Reading a nanobody interface on a passerine ICAM-2-like protein, swap by swap

A lone histidine sits in one strand of this site, offering both a ring to pack against and nitrogens for hydrogen bonding. It belongs to an intercellular adhesion molecule 2-like protein from Passeriformes, possibly a single domain of it. All structures and binding changes here are computed, and none has been checked by measurement.

Target: LPERVVLDPVPALEVGQSHNLTCHVVEVAPLRNLTVTLRRGEETLRTQKFGGAEGSASVVVSHLLPVSRQDHGQDVTCHAELSLRPHGPLFARAAVPVTLSVF

Starting nanobody: QVQLVESGGGLVQAGGSLRLACIASGRTSSIEVMAWFRQAPGKEREFVAAIFWSINVAYYGESVKGRFTISRDNAKNTVYLQMNRLKPEDTAVYFCAAHNRRGVIIDSPSEYDFWGQGTQVTVSS

Co-folded model of the target and the binder:
Amino acid sequence: LPERVVLDPVPALEVGQSHNLTCHVVEVAPLRNLTVTLRRGEETLRTQKFGGAEGSASVVVSHLLPVSRQDHGQDVTCHAELSLRPHGPLFARAAVPVTLSVF
Amino acid sequence: QVQLVESGGGLVQAGGSLRLACIASGRTSSIEVMAWFRQAPGKEREFVAAIFWSINVAYYGESVKGRFTISRDNAKNTVYLQMNRLKPEDTAVYFCAAHNRRGVIIDSPSEYDFWGQGTQVTVSS
């Protein structure tokens, strides 16, 4: 299970720039069946699935955001899911949202 | 301390719809996840749906996916369960539950700290 999920801080952004939104999923065990989802408001920006060994790992998921005026005041969120569905437990953990400021 | 009160249960024909509500009171600012579970006679509690309070992300049990929708109104401290295309197999007592820790095994009843008293849903054929 992930120890924590954290979004990098985002500085004030200028329209026309691109900014790399970065989510860290720290010390997740097992990595198998991990899905990490990065969103802006209700829009999914990226979903990354992981497979592999049972061991513990830290992973990073990022998305290059082309900045627009409409991004001002929108929340960026990240959550990690670990699921063996339909037959296993569903674990989920979310980062503290980051509110975008655009000038 | 969080108190949860369910409402909206009742009798409905197969194929019909019901909307359940769960109103939270007390120290509601600490709620991270709210969920619905159900229990049919002689069975263990079954996960129905859950929603993160802060990020509006929802999860569903396989038997209800596509038919039920969980939603929240943070201003009213309320979660809803919209139940469509109801089947006799959906007959159960529906419980609202809440969890105040940031990470949770969503579909495990033992992970939830606060529970409502339940509301009966009966679906006739």
């Amino acid at each position: 299970l992930p120890e924590r999920v954290v979004l990098d801080p985002v500085p004030a952004l200028e329209v026309g720039q691109s900014h790399n939104l970065t989510c860290h999923v720290v010390e997740v065990a097992p990595l198998r069946n991990l899905t990490v989802t990065l969103r802006r408001g209700e829009e999914t920006l990226r979903t990354q699935k992981f497979g592999g060994a049972e061991g513990s790992a830290s992973v990073v998921v990022s998305h290059l955001l082309p900045v627009s005026r409409q991004d001002h005041g929108q929340d960026v969120t990240c959550h990690a899911e670990l699921s063996l569905r339909p037959h296993g437990p569903l674990f989920a953990r979310a980062a503290v949202p980051v509110t975008l400021s655009v000038f | 301390q969080v108190q949860l009160v369910e409402s909206g249960g009742g009798l409905v024909q197969a194929g019909g719809s019901l909307r359940l509500a769960c109103i939270a009171s007390g120290r509601t600012s600490s709620i991270e996840v709210m969920a619905w579970f159900r229990q049919a006679p002689g069975k263990e509690r079954e996960f129905v749906a859950a929603i993160f309070w802060s990020i509006n992300v929802a999860y569903y049990g396989e038997s209800v996916k596509g038919r039920f929708t969980i939603s929240r109104d943070n201003a009213k401290n309320t979660v809803y369960l919209q139940m469509n295309r109801l089947k006799p197999e959906d007959t159960a007592v529906y419980f609202c539950a809440a969890h105040n820790r940031r990470g949770v095994i969503i579909d495990s009843p033992s992970e939830y700290d606060f529970w409502g008293q339940g509301t009966q849903v009966t679906v006739s054929s």

Numbering is sequential along each chain, with no antibody scheme. The nanobody's CDR2 covers that histidine, target H79, along with T77 and E81. Its CDR3 runs beside the target's L90 to A94 strand, pairing backbone to backbone. Each step alters the template, meaning the best design so far, and is compared with it. Swaps are always in the binder.

Step 1. With Y59S in CDR2, predicted affinity falls sharply. The tyrosine hydrogen bonds to target E81 and rests on E81, L90 and A92. Serine is probably too short for either job, and the variant has no reliable pose. Y59 stays.

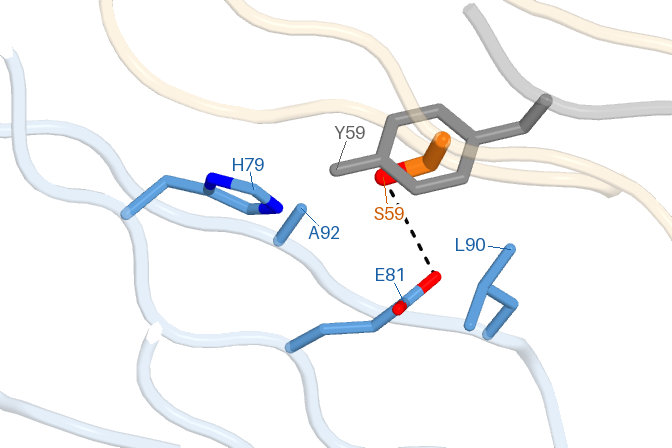
Y59S beside target H79, E81, L90 and A92, with the old side chain gray, the new one orange and target residues blue. These views use one predicted model apiece and draw its polar contacts as dashes; a bond that most other predictions lack is treated as absent in the text.

Step 2. S54I in CDR2 joins V104L and I105F in CDR3, and predicted affinity increases. I54 reaches target P97, where serine had no stable contact. L104 keeps the backbone bond to target A92, while F105 adds target L1 to its neighbors P89 and F91. More nonpolar contact may explain the gain, though no swap can be credited alone. All three enter the template.

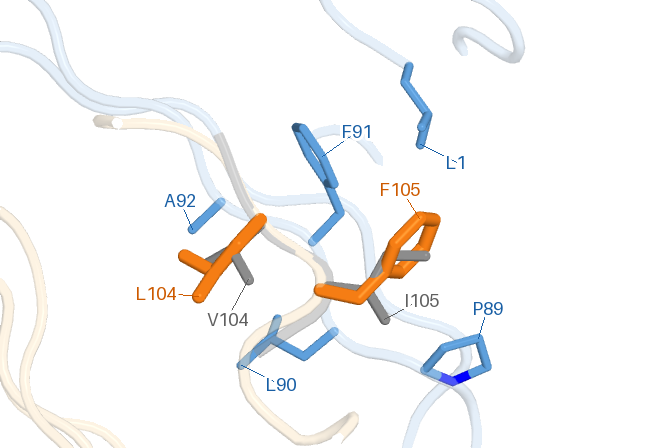
I105F and V104L with target L1, P89, L90, F91 and A92.

Step 3. The CDR3 pair R102Q and G103D is predicted to be strongly deleterious. R102 pairs its backbone with target A94 and lies against A94 and V96, while G103 only grazes F91 to R93. The variant cannot be placed with confidence, and either shortening the arginine or crowding the glycine position could be responsible.

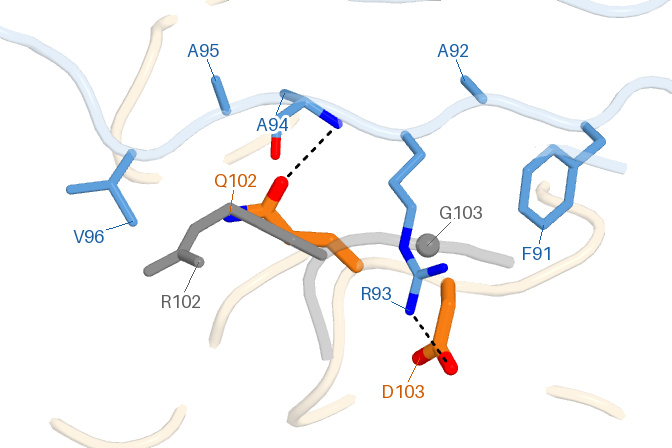
R102Q and G103D along target F91 to V96.

Step 4. Predicted affinity rises with I54T and I55T in CDR2. T54 still touches target P97. T55 keeps the packing on target T77 and H79 and adds a hydrogen bond to H79, which binder F52 and Y59 now engage too. A small polar side chain seems to suit the histidine's surroundings. Both threonines are carried forward.

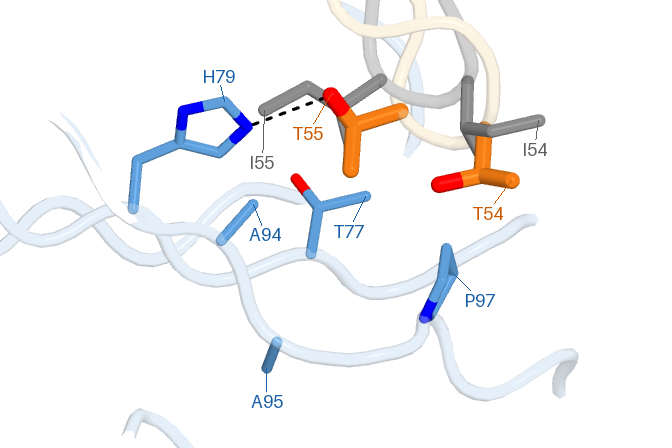
I55T and I54T near target T77, H79, A94, A95 and P97.

Step 5. R102Y in CDR3 is much less likely to bind, by the model. Tyrosine hydrogen bonds to the target backbone at V5, A94 and A95 and contacts R93, but gives up arginine's backbone pairing with A94 and its packing on V96. Those original contacts may matter more than the new ones, so R102 remains.

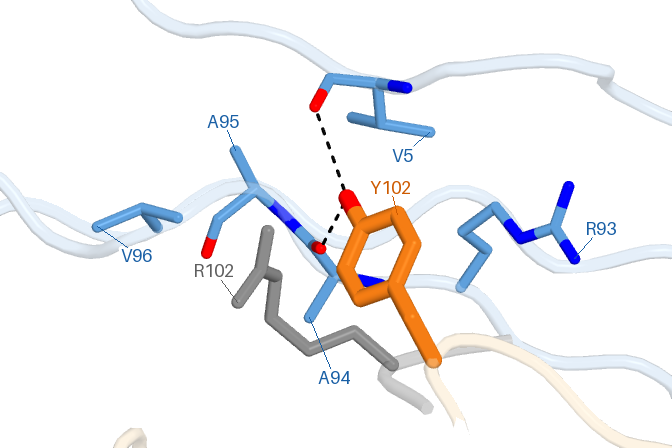
R102Y with target V5 and R93 to V96.

Step 6. When T55F in CDR2 is combined with L104V in CDR3, predicted affinity decreases steeply, and no dependable pose emerges. Valine at 104 already made the backbone bond to target A92 in the starting design. That puts more suspicion on the phenylalanine, which is bulky and lacks threonine's hydroxyl for target H79.

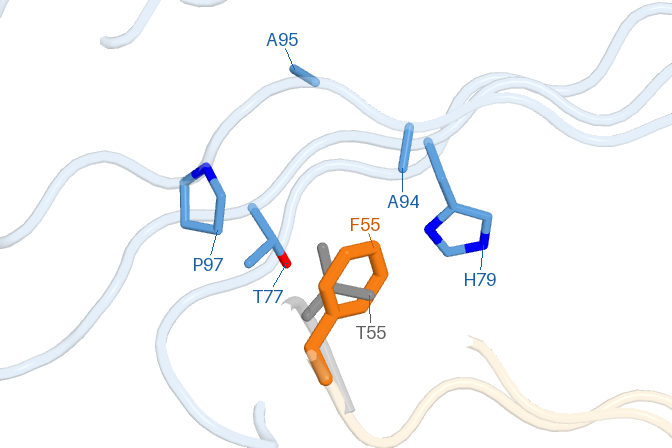
T55F near target T77, H79, A94, A95 and P97.

Step 7. F105L and I106L, both in CDR3, make predicted affinity fall a long way. L106 preserves the backbone bond and packing with target L90 and also touches A92. L105 holds only target F91, losing L1 and P89. Poorer coverage of that nonpolar patch is the likelier cause, although the pair is not separated.

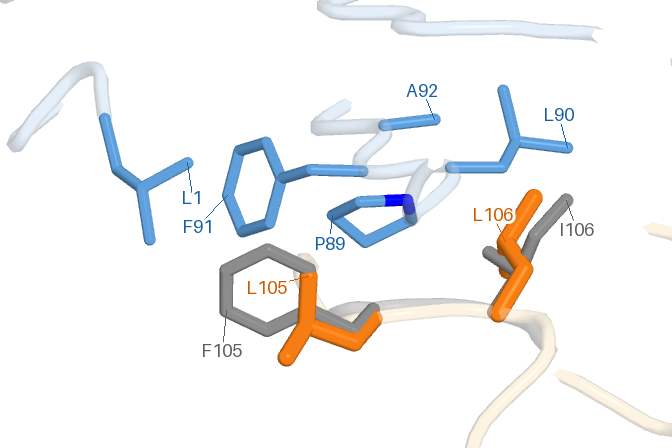
F105L and I106L against target L1 and P89 to A92.

Step 8. D107W in CDR3 is predicted to be highly deleterious. In this template, aspartate rests on target P89 and hydrogen bonds to the L90 backbone. Tryptophan yields no trustworthy pose, perhaps because its large ring cannot take over a compact polar contact at this loop.

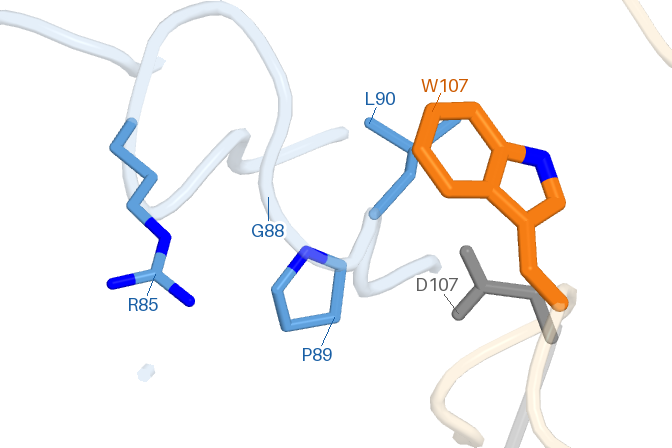
D107W beside target R85, G88, P89 and L90.

Step 9. For L104F in CDR3, predicted affinity decreases greatly. The backbone bond to target A92 survives, and the ring finds no steady partner. Elsewhere, binder I106 gains target A92 and T54 loses P97. These small shifts do not explain so large a drop.

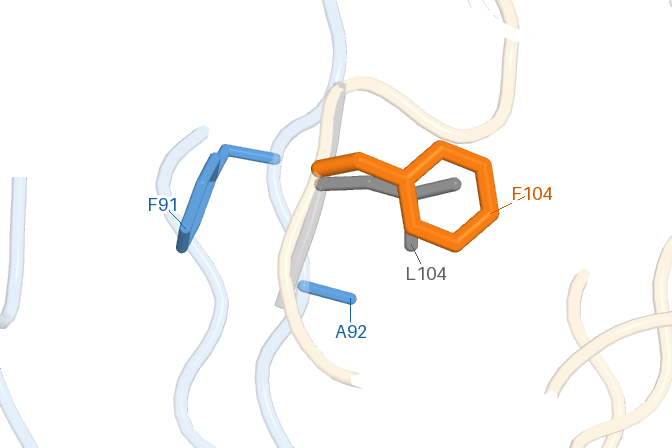
L104F next to target F91 and A92.

Step 10. With F52D and Y59M in CDR2 plus G103A in CDR3, binding is far less likely, by the model. F52 covers target H79, A92 and A94, Y59 hydrogen bonds to H79 and E81, and G103 skims the strand. No convincing pose remains. Removing both aromatics plausibly strips the center of the interface, but the three effects cannot be told apart.

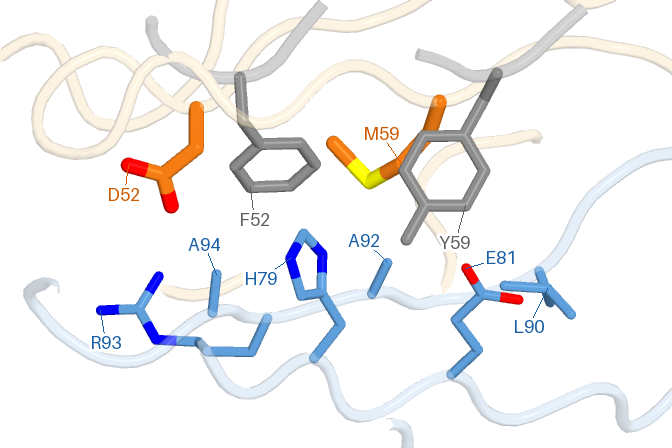
Y59M and F52D with target H79, E81, L90, A92, R93 and A94.

Step 11. Predicted affinity falls with G103N alone in CDR3. Asparagine packs against target F91 and R93, which glycine hardly reaches, while binder I106 replaces Y59 against A92. The added contact does not pay, possibly because the loop needs glycine's backbone freedom.

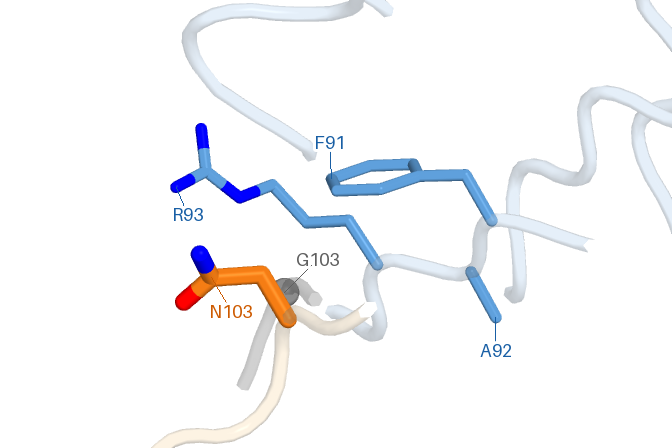
G103N facing target F91, A92 and R93.

Step 12. T55V in CDR2 is predicted to be severely deleterious. Valine is nearly threonine's shape, with a methyl replacing the hydroxyl. It keeps target T77 but loses H79, and binder F52 and Y59 lose their H79 contacts too. This suggests that the hydroxyl organizes CDR2 around the histidine, and supports a role for T55 in step 4.

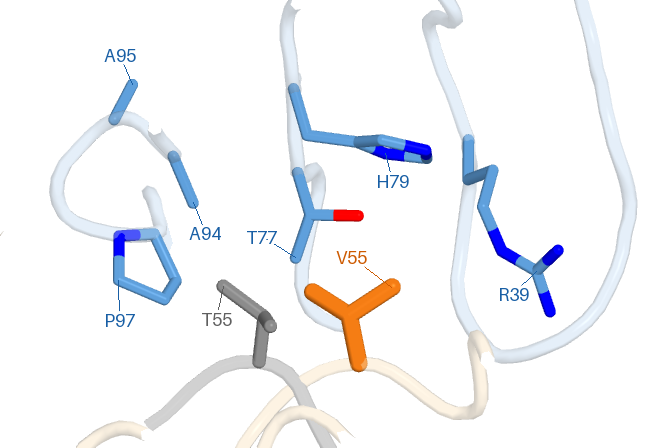
T55V among target R39, T77, H79, A94, A95 and P97.

Step 13. After D107N in CDR3, predicted affinity increases. Asparagine keeps the packing on target P89 and the bond to the L90 backbone, and adds a bond to the G88 backbone. Its amide can donate a hydrogen to a carbonyl, which a charged aspartate cannot, and that probably helps. Binder Y59 slips off L90, but N107 joins the template.

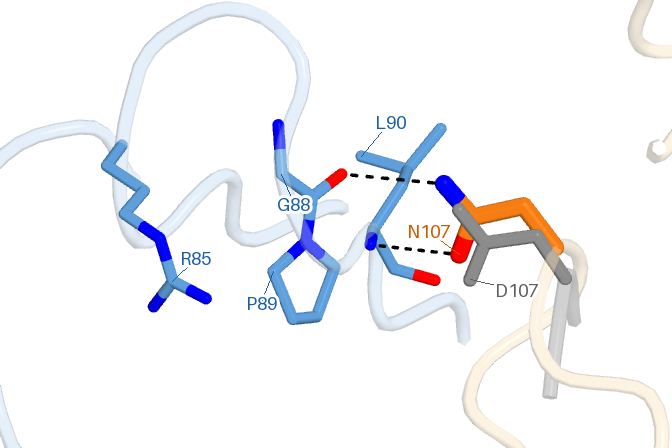
D107N beside target R85, G88, P89 and L90.

Step 14. L104T in CDR3 is less likely to bind, by the model. Both residues make the same backbone bond to target A92, and binder Y59 regains L90. The contacts offer no clear reason for the decline, and leucine is retained.

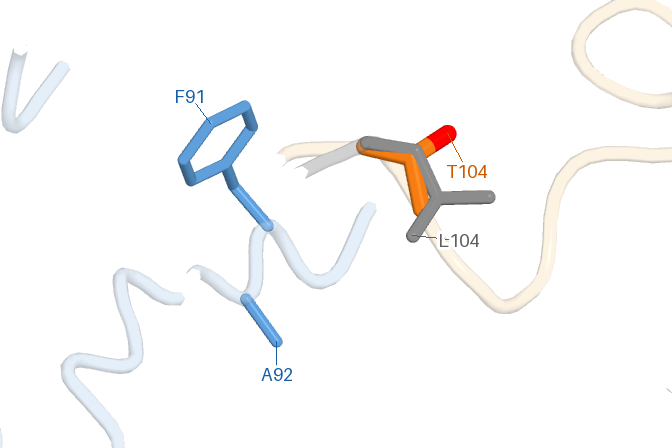
L104T next to target F91 and A92.

Step 15. Y59F in CDR2 comes with R102D and I106V in CDR3, and predicted affinity falls heavily. F59 still packs but cannot hydrogen bond to target H79 or E81, and binder T55 loses its H79 bond too. D102 trades the A94 pairing and V96 packing for a salt bridge to target R93. V106 keeps the L90 contacts, so the first two swaps look more costly.

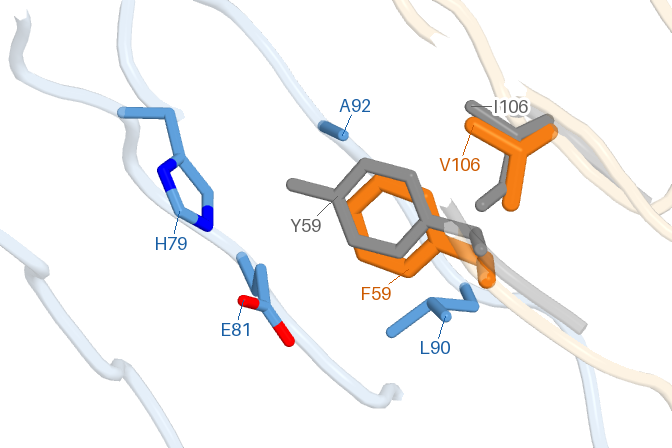
Y59F and I106V with target H79, E81, L90 and A92.

Step 16. N56R in CDR2 is predicted to be neutral. Asparagine only brushes target E42 in this template, and arginine forms no lasting contact despite the opposite charges. The position probably contributes little, and N56 stays.

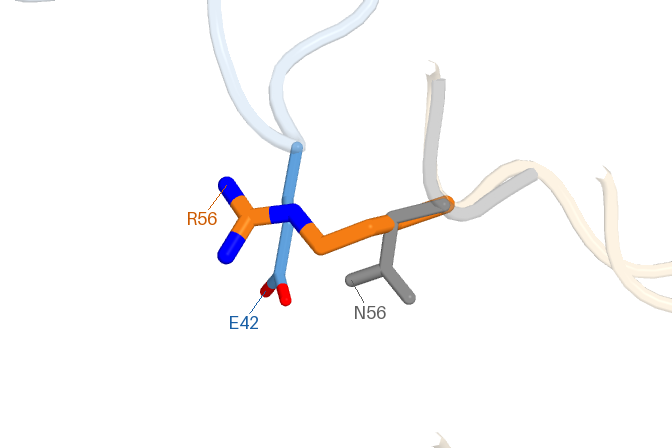
N56R near target E42.

Step 17. Combining N56L in CDR2 with L104I and F105D in CDR3 makes predicted affinity decrease drastically, leaving no credible pose. N56 is marginal and L104 binds through its backbone, but F105 lies against target L1, L84, P89 and F91. Putting a charge into that greasy patch is the leading suspect, though it is not tested alone.

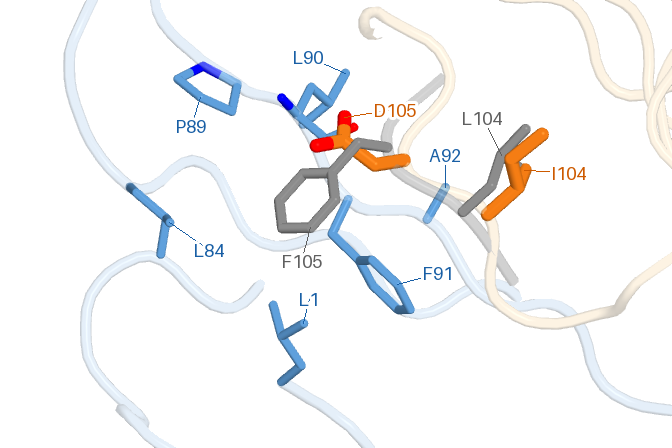
F105D and L104I, overlaid on the template's pose, with target L1, L84 and P89 to A92.

The best design is the template from step 13, carrying S54T, I55T, V104L, I105F and D107N. Its predicted affinity is far above the starting nanobody's, and its interface is modelled with confidence.

Final nanobody: QVQLVESGGGLVQAGGSLRLACIASGRTSSIEVMAWFRQAPGKEREFVAAIFWTTNVAYYGESVKGRFTISRDNAKNTVYLQMNRLKPEDTAVYFCAAHNRRGLFINSPSEYDFWGQGTQVTVSS

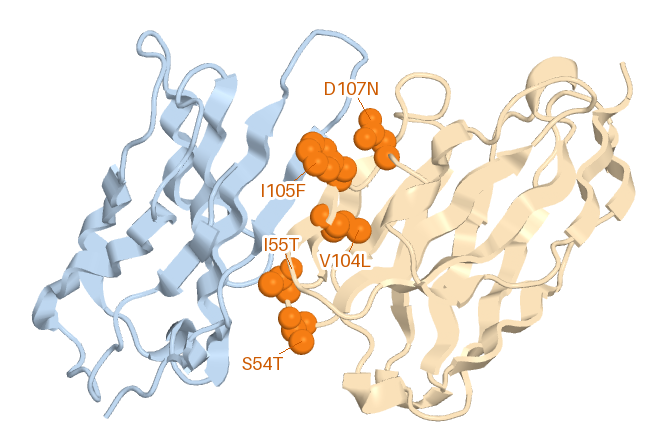
The final complex, with the target pale blue, the binder pale orange and side chains that differ from the start as orange spheres.

So what does this target want? Around target H79 and E81, the predictions favor hydroxyls with close packing: threonine at binder 55 and tyrosine at 59, supported by F52 and V57, with T54 against target P97. Along the target's L90 to A94 strand, they favor backbone pairing through binder R102, L104 and I106, with glycine at 103. Leucine fares better than phenylalanine or threonine at 104, for reasons the contacts do not reveal.

The target's L1, L84, P89 and F91 patch appears to want an aromatic ring at binder 105, and the G88 to L90 backbone a compact neutral amide at 107. Position 56 tolerates arginine without gain. The predictions argue against removing the hydroxyl at 55, shrinking 59, putting aromatic bulk at 102, 104 or 107, and probably placing a charge at 105. New contacts are a poor trade here when they displace the strand pairing or the bonds to H79.